The target was a bacterial thermonuclease family protein, and the site was a surface of helices and adjoining loops. All structures and binding effects described here were computed, and none was measured.

Target sequence: KKQHGTVGYVFDGDTLRLRGGQESRLRLWGVDAPEKDEAGFQEAKIALESIALNRKITFIEIDQDRYGRTVARVFLSDGREVNRMMIESGTAKEYRRFSKGFYSWDTD

Starting design, a 91-residue minibinder: MAKFKIKGVFSPNNPSGKYKKGEKGDAVVWLARETSSGKEVQYIALIKDPDKFLSLSDEEKVAAAIEQIRKSPPKLKNQKRLLKEYDKLKQ

Here is the predicted structure of the unmutated complex.
Amino acid sequence: KKQHGTVGYVFDGDTLRLRGGQESRLRLWGVDAPEKDEAGFQEAKIALESIALNRKITFIEIDQDRYGRTVARVFLSDGREVNRMMIESGTAKEYRRFSKGFYSWDTD
Amino acid sequence: MAKFKIKGVFSPNNPSGKYKKGEKGDAVVWLARETSSGKEVQYIALIKDPDKFLSLSDEEKVAAAIEQIRKSPPKLKNQKRLLKEYDKLKQ
């Protein structure tokens, strides 16, 4: 089901939190961003901040993980998908175990 | 460099907002590449001395963003493709 919110905080390149309410963290479905101790962590976090921080988003819940995070596809108001942008920019990998190539990029 | 262009220069202190002249820190720069199929793929570069960056020509801005990406680890598949395509153009 489509849901809406404004991004209030970015934890890393695949996890964010909406402003207001009691909303849990949103995890970008299919996105595998560098962990805090890995190279590229800061670049991925900043990329997600640049894309989405303080902006209205629409999200579609795909799953809920064992920690209560909503695992979602996230879209900007103009329709661009944040998940795909993170993967295409090269700041995060596709987490193919879950998305199974859904975000495969044309390499032409 | 019609295949490559700068899509935006954003604040280090508010990455979703425009960079303001004189701001402290690296600017968040988005570089776009048009693929042969006409798609646009965007890449991030963290640019030191962003006021100087803003004074560069369009071609020089692209070159500076590319150089920053080349220096920055790690390089994933899409970034490696970006560098390969840029290097072809500069032959």

Binder strand residues V28, W30, I44 and L46 covered a largely nonpolar patch formed by target I46, A47, S50 and I51. A binder loop reached target L53–R55, while binder L76, N78 and Q79 met the target segment I87–K93. Each step mutated the binder and was compared with the running best, initially the starting design.

Step 1 combined N14Y and Y43V. Loop residue N14 had hydrogen-bonded to target N54, and Y43, on strand 3, had rested against target S89. Predicted binding was far worse than for the running best, and the variant could not be placed reliably. Loss of either the amide's hydrogen bond or the aromatic ring's reach may have contributed.

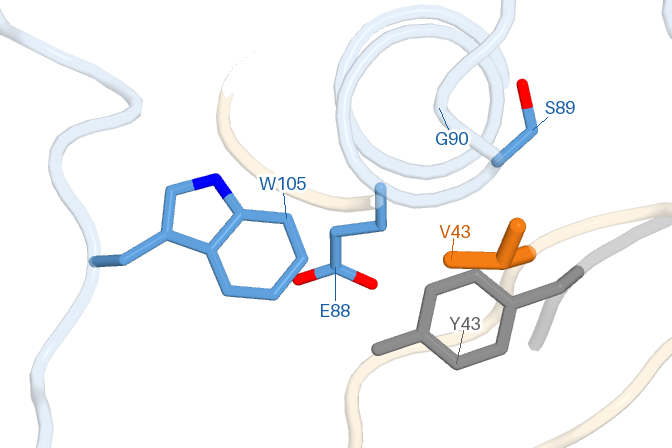
Y43V near target E88, S89, G90 and W105, with the old side chain gray, the new one orange and target residues blue. Dashes in these pictures mark polar contacts in a single prediction; a bond that most other predictions lack is treated as absent in the text.

Step 2 introduced I44D, on strand 3, and L76N, in a loop. I44 had contacted target I46 and A47, and L76 target G90, A92 and K93. The pair rendered the binder far less potent in prediction, leaving its position uncertain. Burying polar groups in place of hydrocarbon was probably costly.

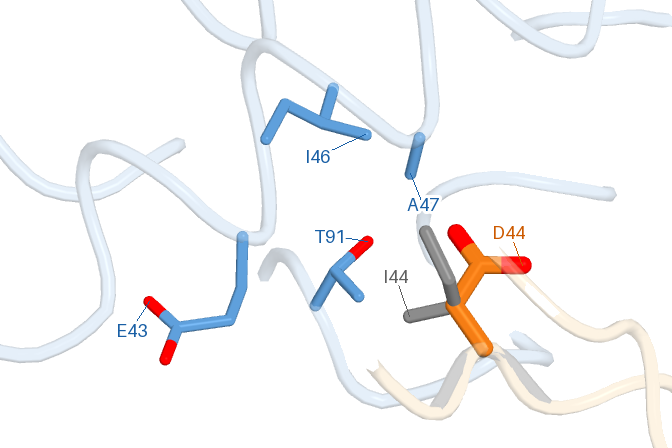
I44D overlaid on the earlier pose, with target E43, I46, A47 and T91.

Step 3 paired S16H with V41A. Loop residue S16 had hydrogen-bonded to the target L53 backbone and, through its own backbone, to target R55; V41, on strand 3, had touched target E88. The combination was strongly unfavorable for predicted binding. No dependable arrangement emerged, and neither the larger loop residue nor the shortened strand residue could be singled out.

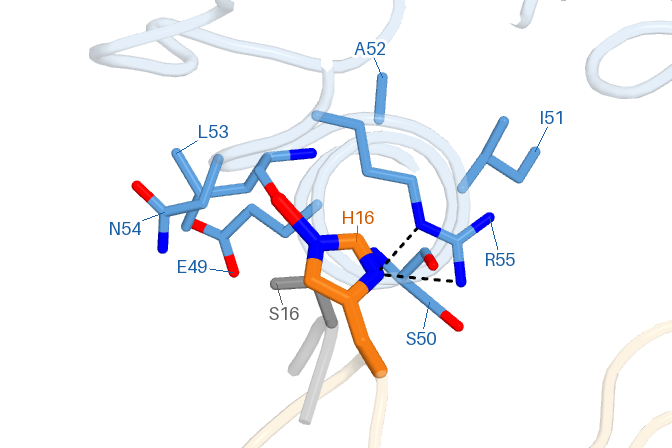
S16H beside target E49–R55.

Step 4 made Q42H and R81N. Q42, on strand 3, had grazed target R80, E88 and S89, and R81, on helix 3, had lain against target D108. This variant was predicted to bind far less tightly than the running best. Its placement was unresolved; removing a positive charge beside an aspartate was one possible cause.

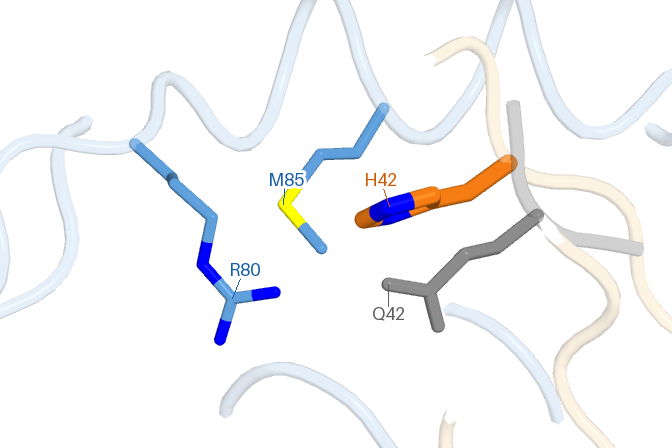
Q42H with target R80 and M85.

Step 5 combined R81N, again opposite target D108, with R33F on strand 2, where arginine had only brushed that aspartate. The variant was dropped, as its computed binding was far worse. No reliable complex formed in the model, perhaps because both mutations withdrew positive charge from the target's acidic end.

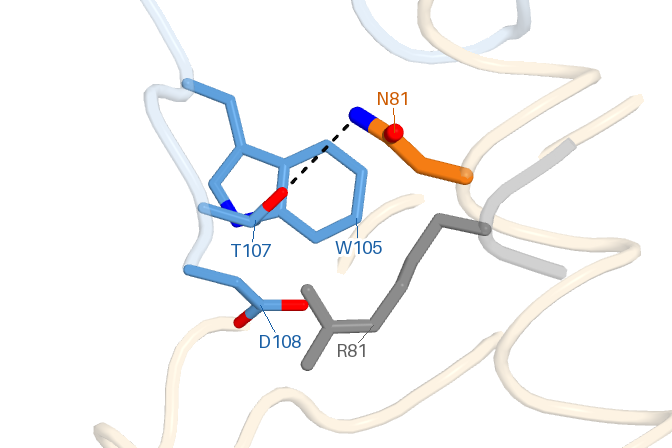
R81N with target W105, T107 and D108.

Step 6 joined Q42F, at the lightly touching strand position, to N78D on helix 3. N78 had hydrogen-bonded to the backbone of target I87 and E88 and contacted target W105. Against the running best, predicted binding was far worse, with no trustworthy placement. Aspartate cannot donate hydrogen bonds to backbone carbonyls and may have been repelled by target E88, although Q42F could also have contributed.

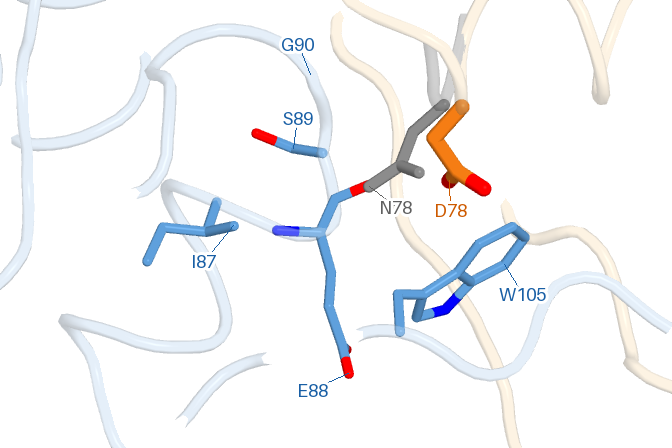
N78D overlaid on the earlier pose, with target I87–G90 and W105.

Step 7 introduced T35I, on strand 2, and R81L. Both original residues had met target D108, T35 only marginally. The mutations left the binder far less potent in the model. Neither new side chain held a stable contact, binder I44 lost target I46, and binder N78 lost its bond to the target I87 backbone. Nonpolar groups may have suited this acidic edge poorly.

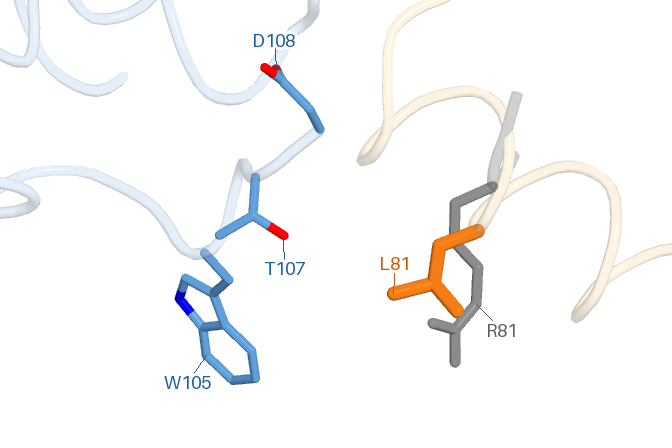
R81L with target W105, T107 and D108.

Step 8 made the loop mutations S16D and P74V. S16 had bonded to target L53 and R55, and P74 had touched target A39. Together they were predicted to be strongly unfavorable for binding, and the docking geometry was uncertain. A carboxylate near backbone carbonyls, or the loss of proline's rigidity, might have been responsible.

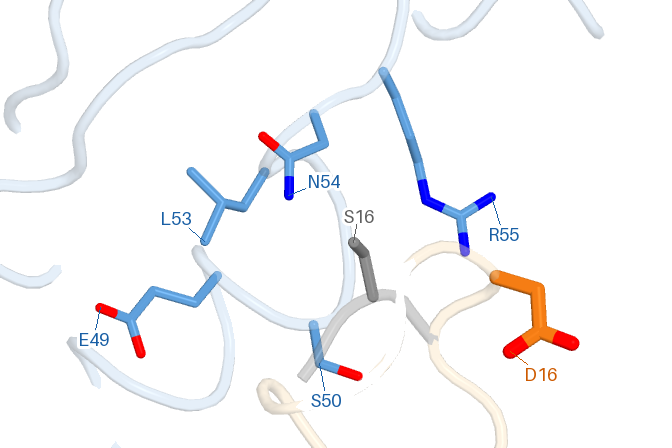
S16D overlaid on the earlier pose, with target E49, S50 and L53–R55.

Step 9 combined S16Q, opposite target L53 and R55, with R33L, where arginine had skimmed target D108. The variant was expected to bind far less tightly than the running best. Q16 nevertheless hydrogen-bonded to target R55 and the backbone of target E49, S50 and L53, while L33 made no lasting contact. These contacts did not explain the decline.

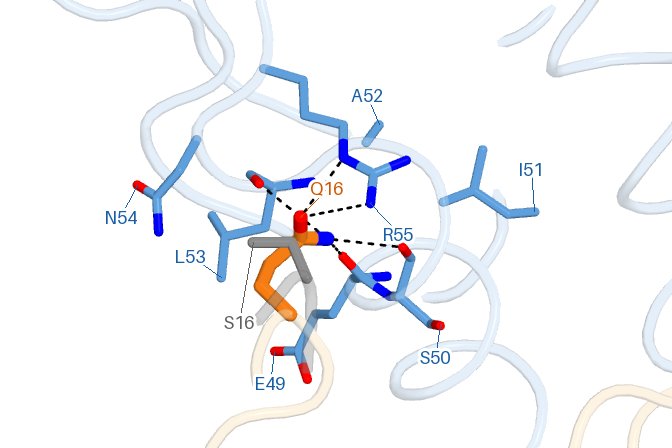
S16Q beside target E49–R55.

Step 10 paired R33K with I44L. R33 had grazed target D108, and I44 had sat against target I46 and A47. The variant was predicted to bind better and was kept as the running best. K33 had no persistent contact, whereas L44 now met target E43 and T91. Leucine's different branching may have fitted this surface better, although neither mutation was tested alone.

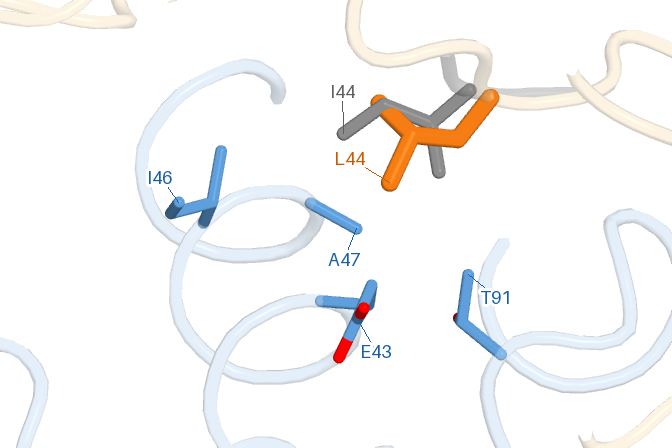
I44L with target E43, I46, A47 and T91.

Step 11 added S16Q and V28L to that design. S16 had engaged target L53 and R55, and V28, on strand 2, target I46. Computed binding was far worse than for the running best. Q16 again bonded to the target backbone and L28 retained target I46, but binder L44 lost target E43. Added bulk may have shifted the neighboring packing.

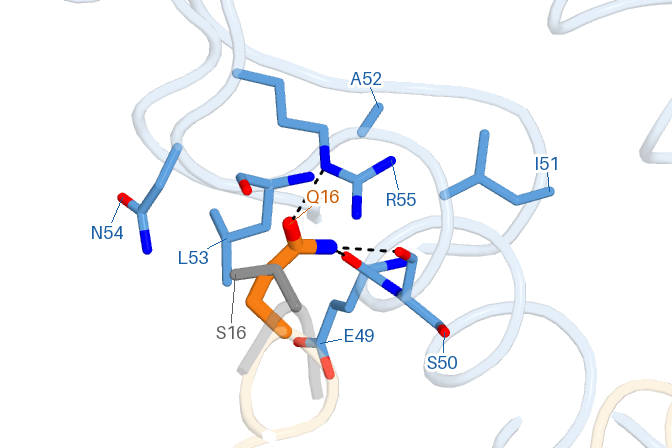
S16Q with target E49–R55.

Step 12 introduced S16H and Q79L. S16 had bonded to target L53 and R55, and Q79, on helix 3, had touched target G90. The pair rendered the binder more potent in prediction, and both were carried forward. H16 hydrogen-bonded to the backbone of target S50 and L53, and both bonded to and leaned on target R55. L79 kept target G90, binder L44 gained target A47, and binder P15 left target E49 and S50. Since S16H had also appeared in step 3, the benefit probably depended on the accompanying residues or came from Q79L.

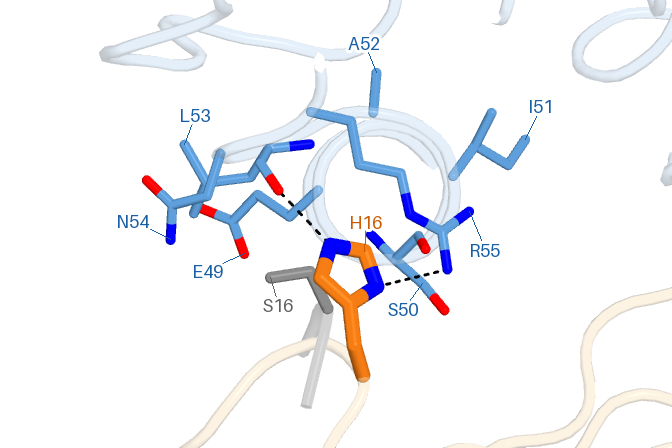
S16H with target E49–R55.

Step 13 made P15A and R81V. In the new running best, loop residue P15 lay against target L53, and R81 only skimmed target T107. The mutations were strongly unfavorable for modelled binding, and no credible placement remained. A loosened loop, or a β-branched residue replacing arginine in a helix, could have accounted for this.

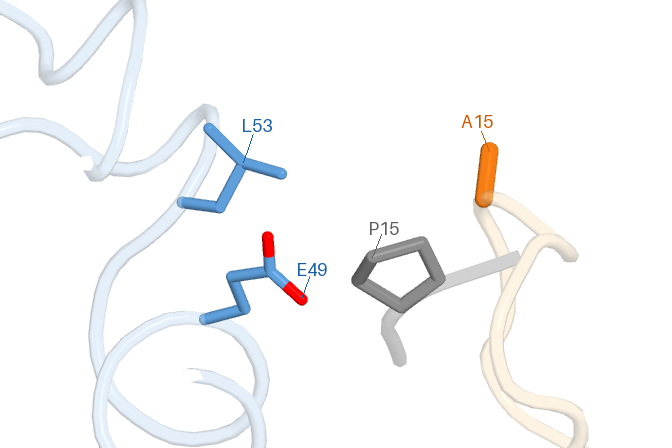
P15A overlaid on the earlier pose, with target E49 and L53.

Step 14 altered strand 3 with V41A and L44F. V41 had contacted target E88, and L44 target E43, A47 and T91. This variant was predicted to bind far less tightly than the running best and could not be positioned with confidence. Alanine may have left a gap, or phenylalanine may have crowded the site.

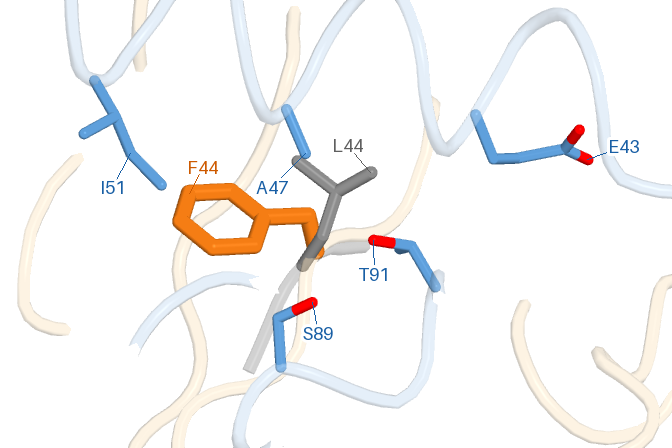
L44F with target E43, A47, I51, S89 and T91.

Step 15 combined W30F and Y43I. W30, on strand 2, had spanned target A47, S50, I51 and S89 and hydrogen-bonded to target S50; Y43 had also touched target S89. The variant was discarded, its predicted binding being far worse. Its orientation was unresolved. Phenylalanine lacks tryptophan's breadth and hydrogen-bond donor, and isoleucine lacks a ring, so either loss could have mattered.

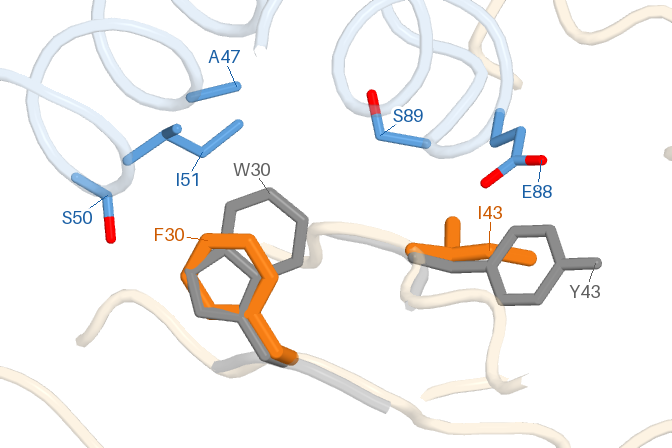
W30F and Y43I overlaid on the earlier pose, with target A47, S50, I51, E88 and S89.

Step 16 placed K77E and R81L in helix 3. K77 had sat near the similarly charged target R96, and R81 had brushed target T107. Relative to the running best, computed binding was far worse. Neither replacement made a stable contact, so reversing the charge yielded no lasting salt bridge. The contacts did not account for so large a decline.

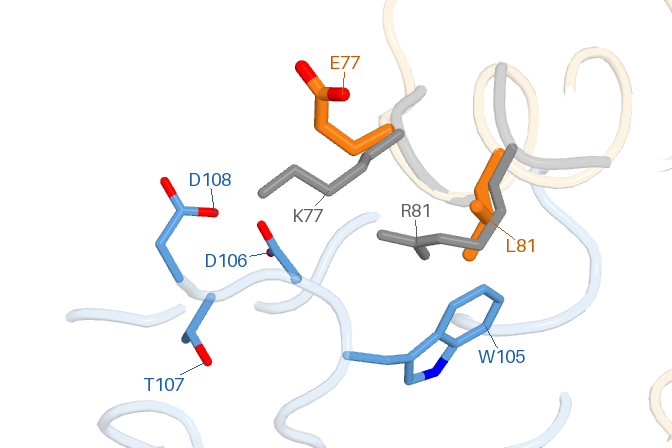
R81L and K77E with target W105–D108.

The best design overall came from step 12 and carried S16H, R33K, I44L and Q79L. It was predicted to bind far better than the starting design, with a confidently modelled interface.

Final sequence: MAKFKIKGVFSPNNPHGKYKKGEKGDAVVWLAKETSSGKEVQYLALIKDPDKFLSLSDEEKVAAAIEQIRKSPPKLKNLKRLLKEYDKLKQ

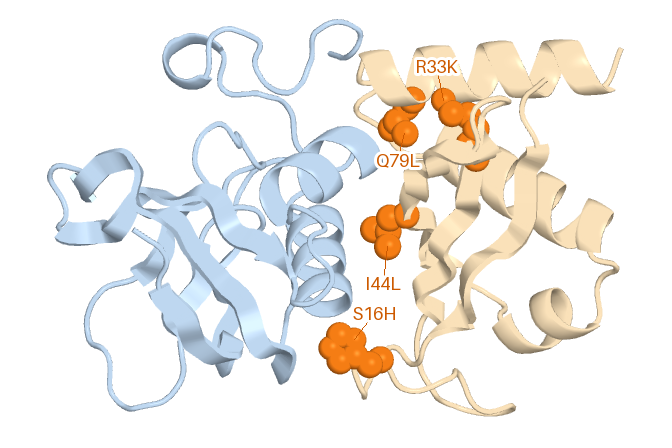
The final complex, with the target pale blue, the binder pale orange and side chains differing from the start as orange spheres.

The predictions favored a nonpolar binder sheet over the target helix bearing E43–I51: V28, L44 and L46 for aliphatic packing, and W30 for breadth and a hydrogen bond to target S50. Alongside, binder V41 and Y43 covered target E88 and S89. On one flank, the preferred design placed binder P15 and a hydrogen-bonding H16 against target L53 and its neighbors. On the other, it set binder L76 and L79 against the loop around target G90, with the amide of binder N78 bonded to the target I87 backbone.

Disfavored variants included those with aspartate at binder positions 16, 44 or 78, glutamine at 16, alanine at 41, extra bulk at 28 or 44, or smaller replacements for W30 and Y43. Every variant lacking binder R81 also fared far worse despite that residue's modest contacts, which argued for retaining it. Because all mutations came in pairs, these single-position preferences remained inferences.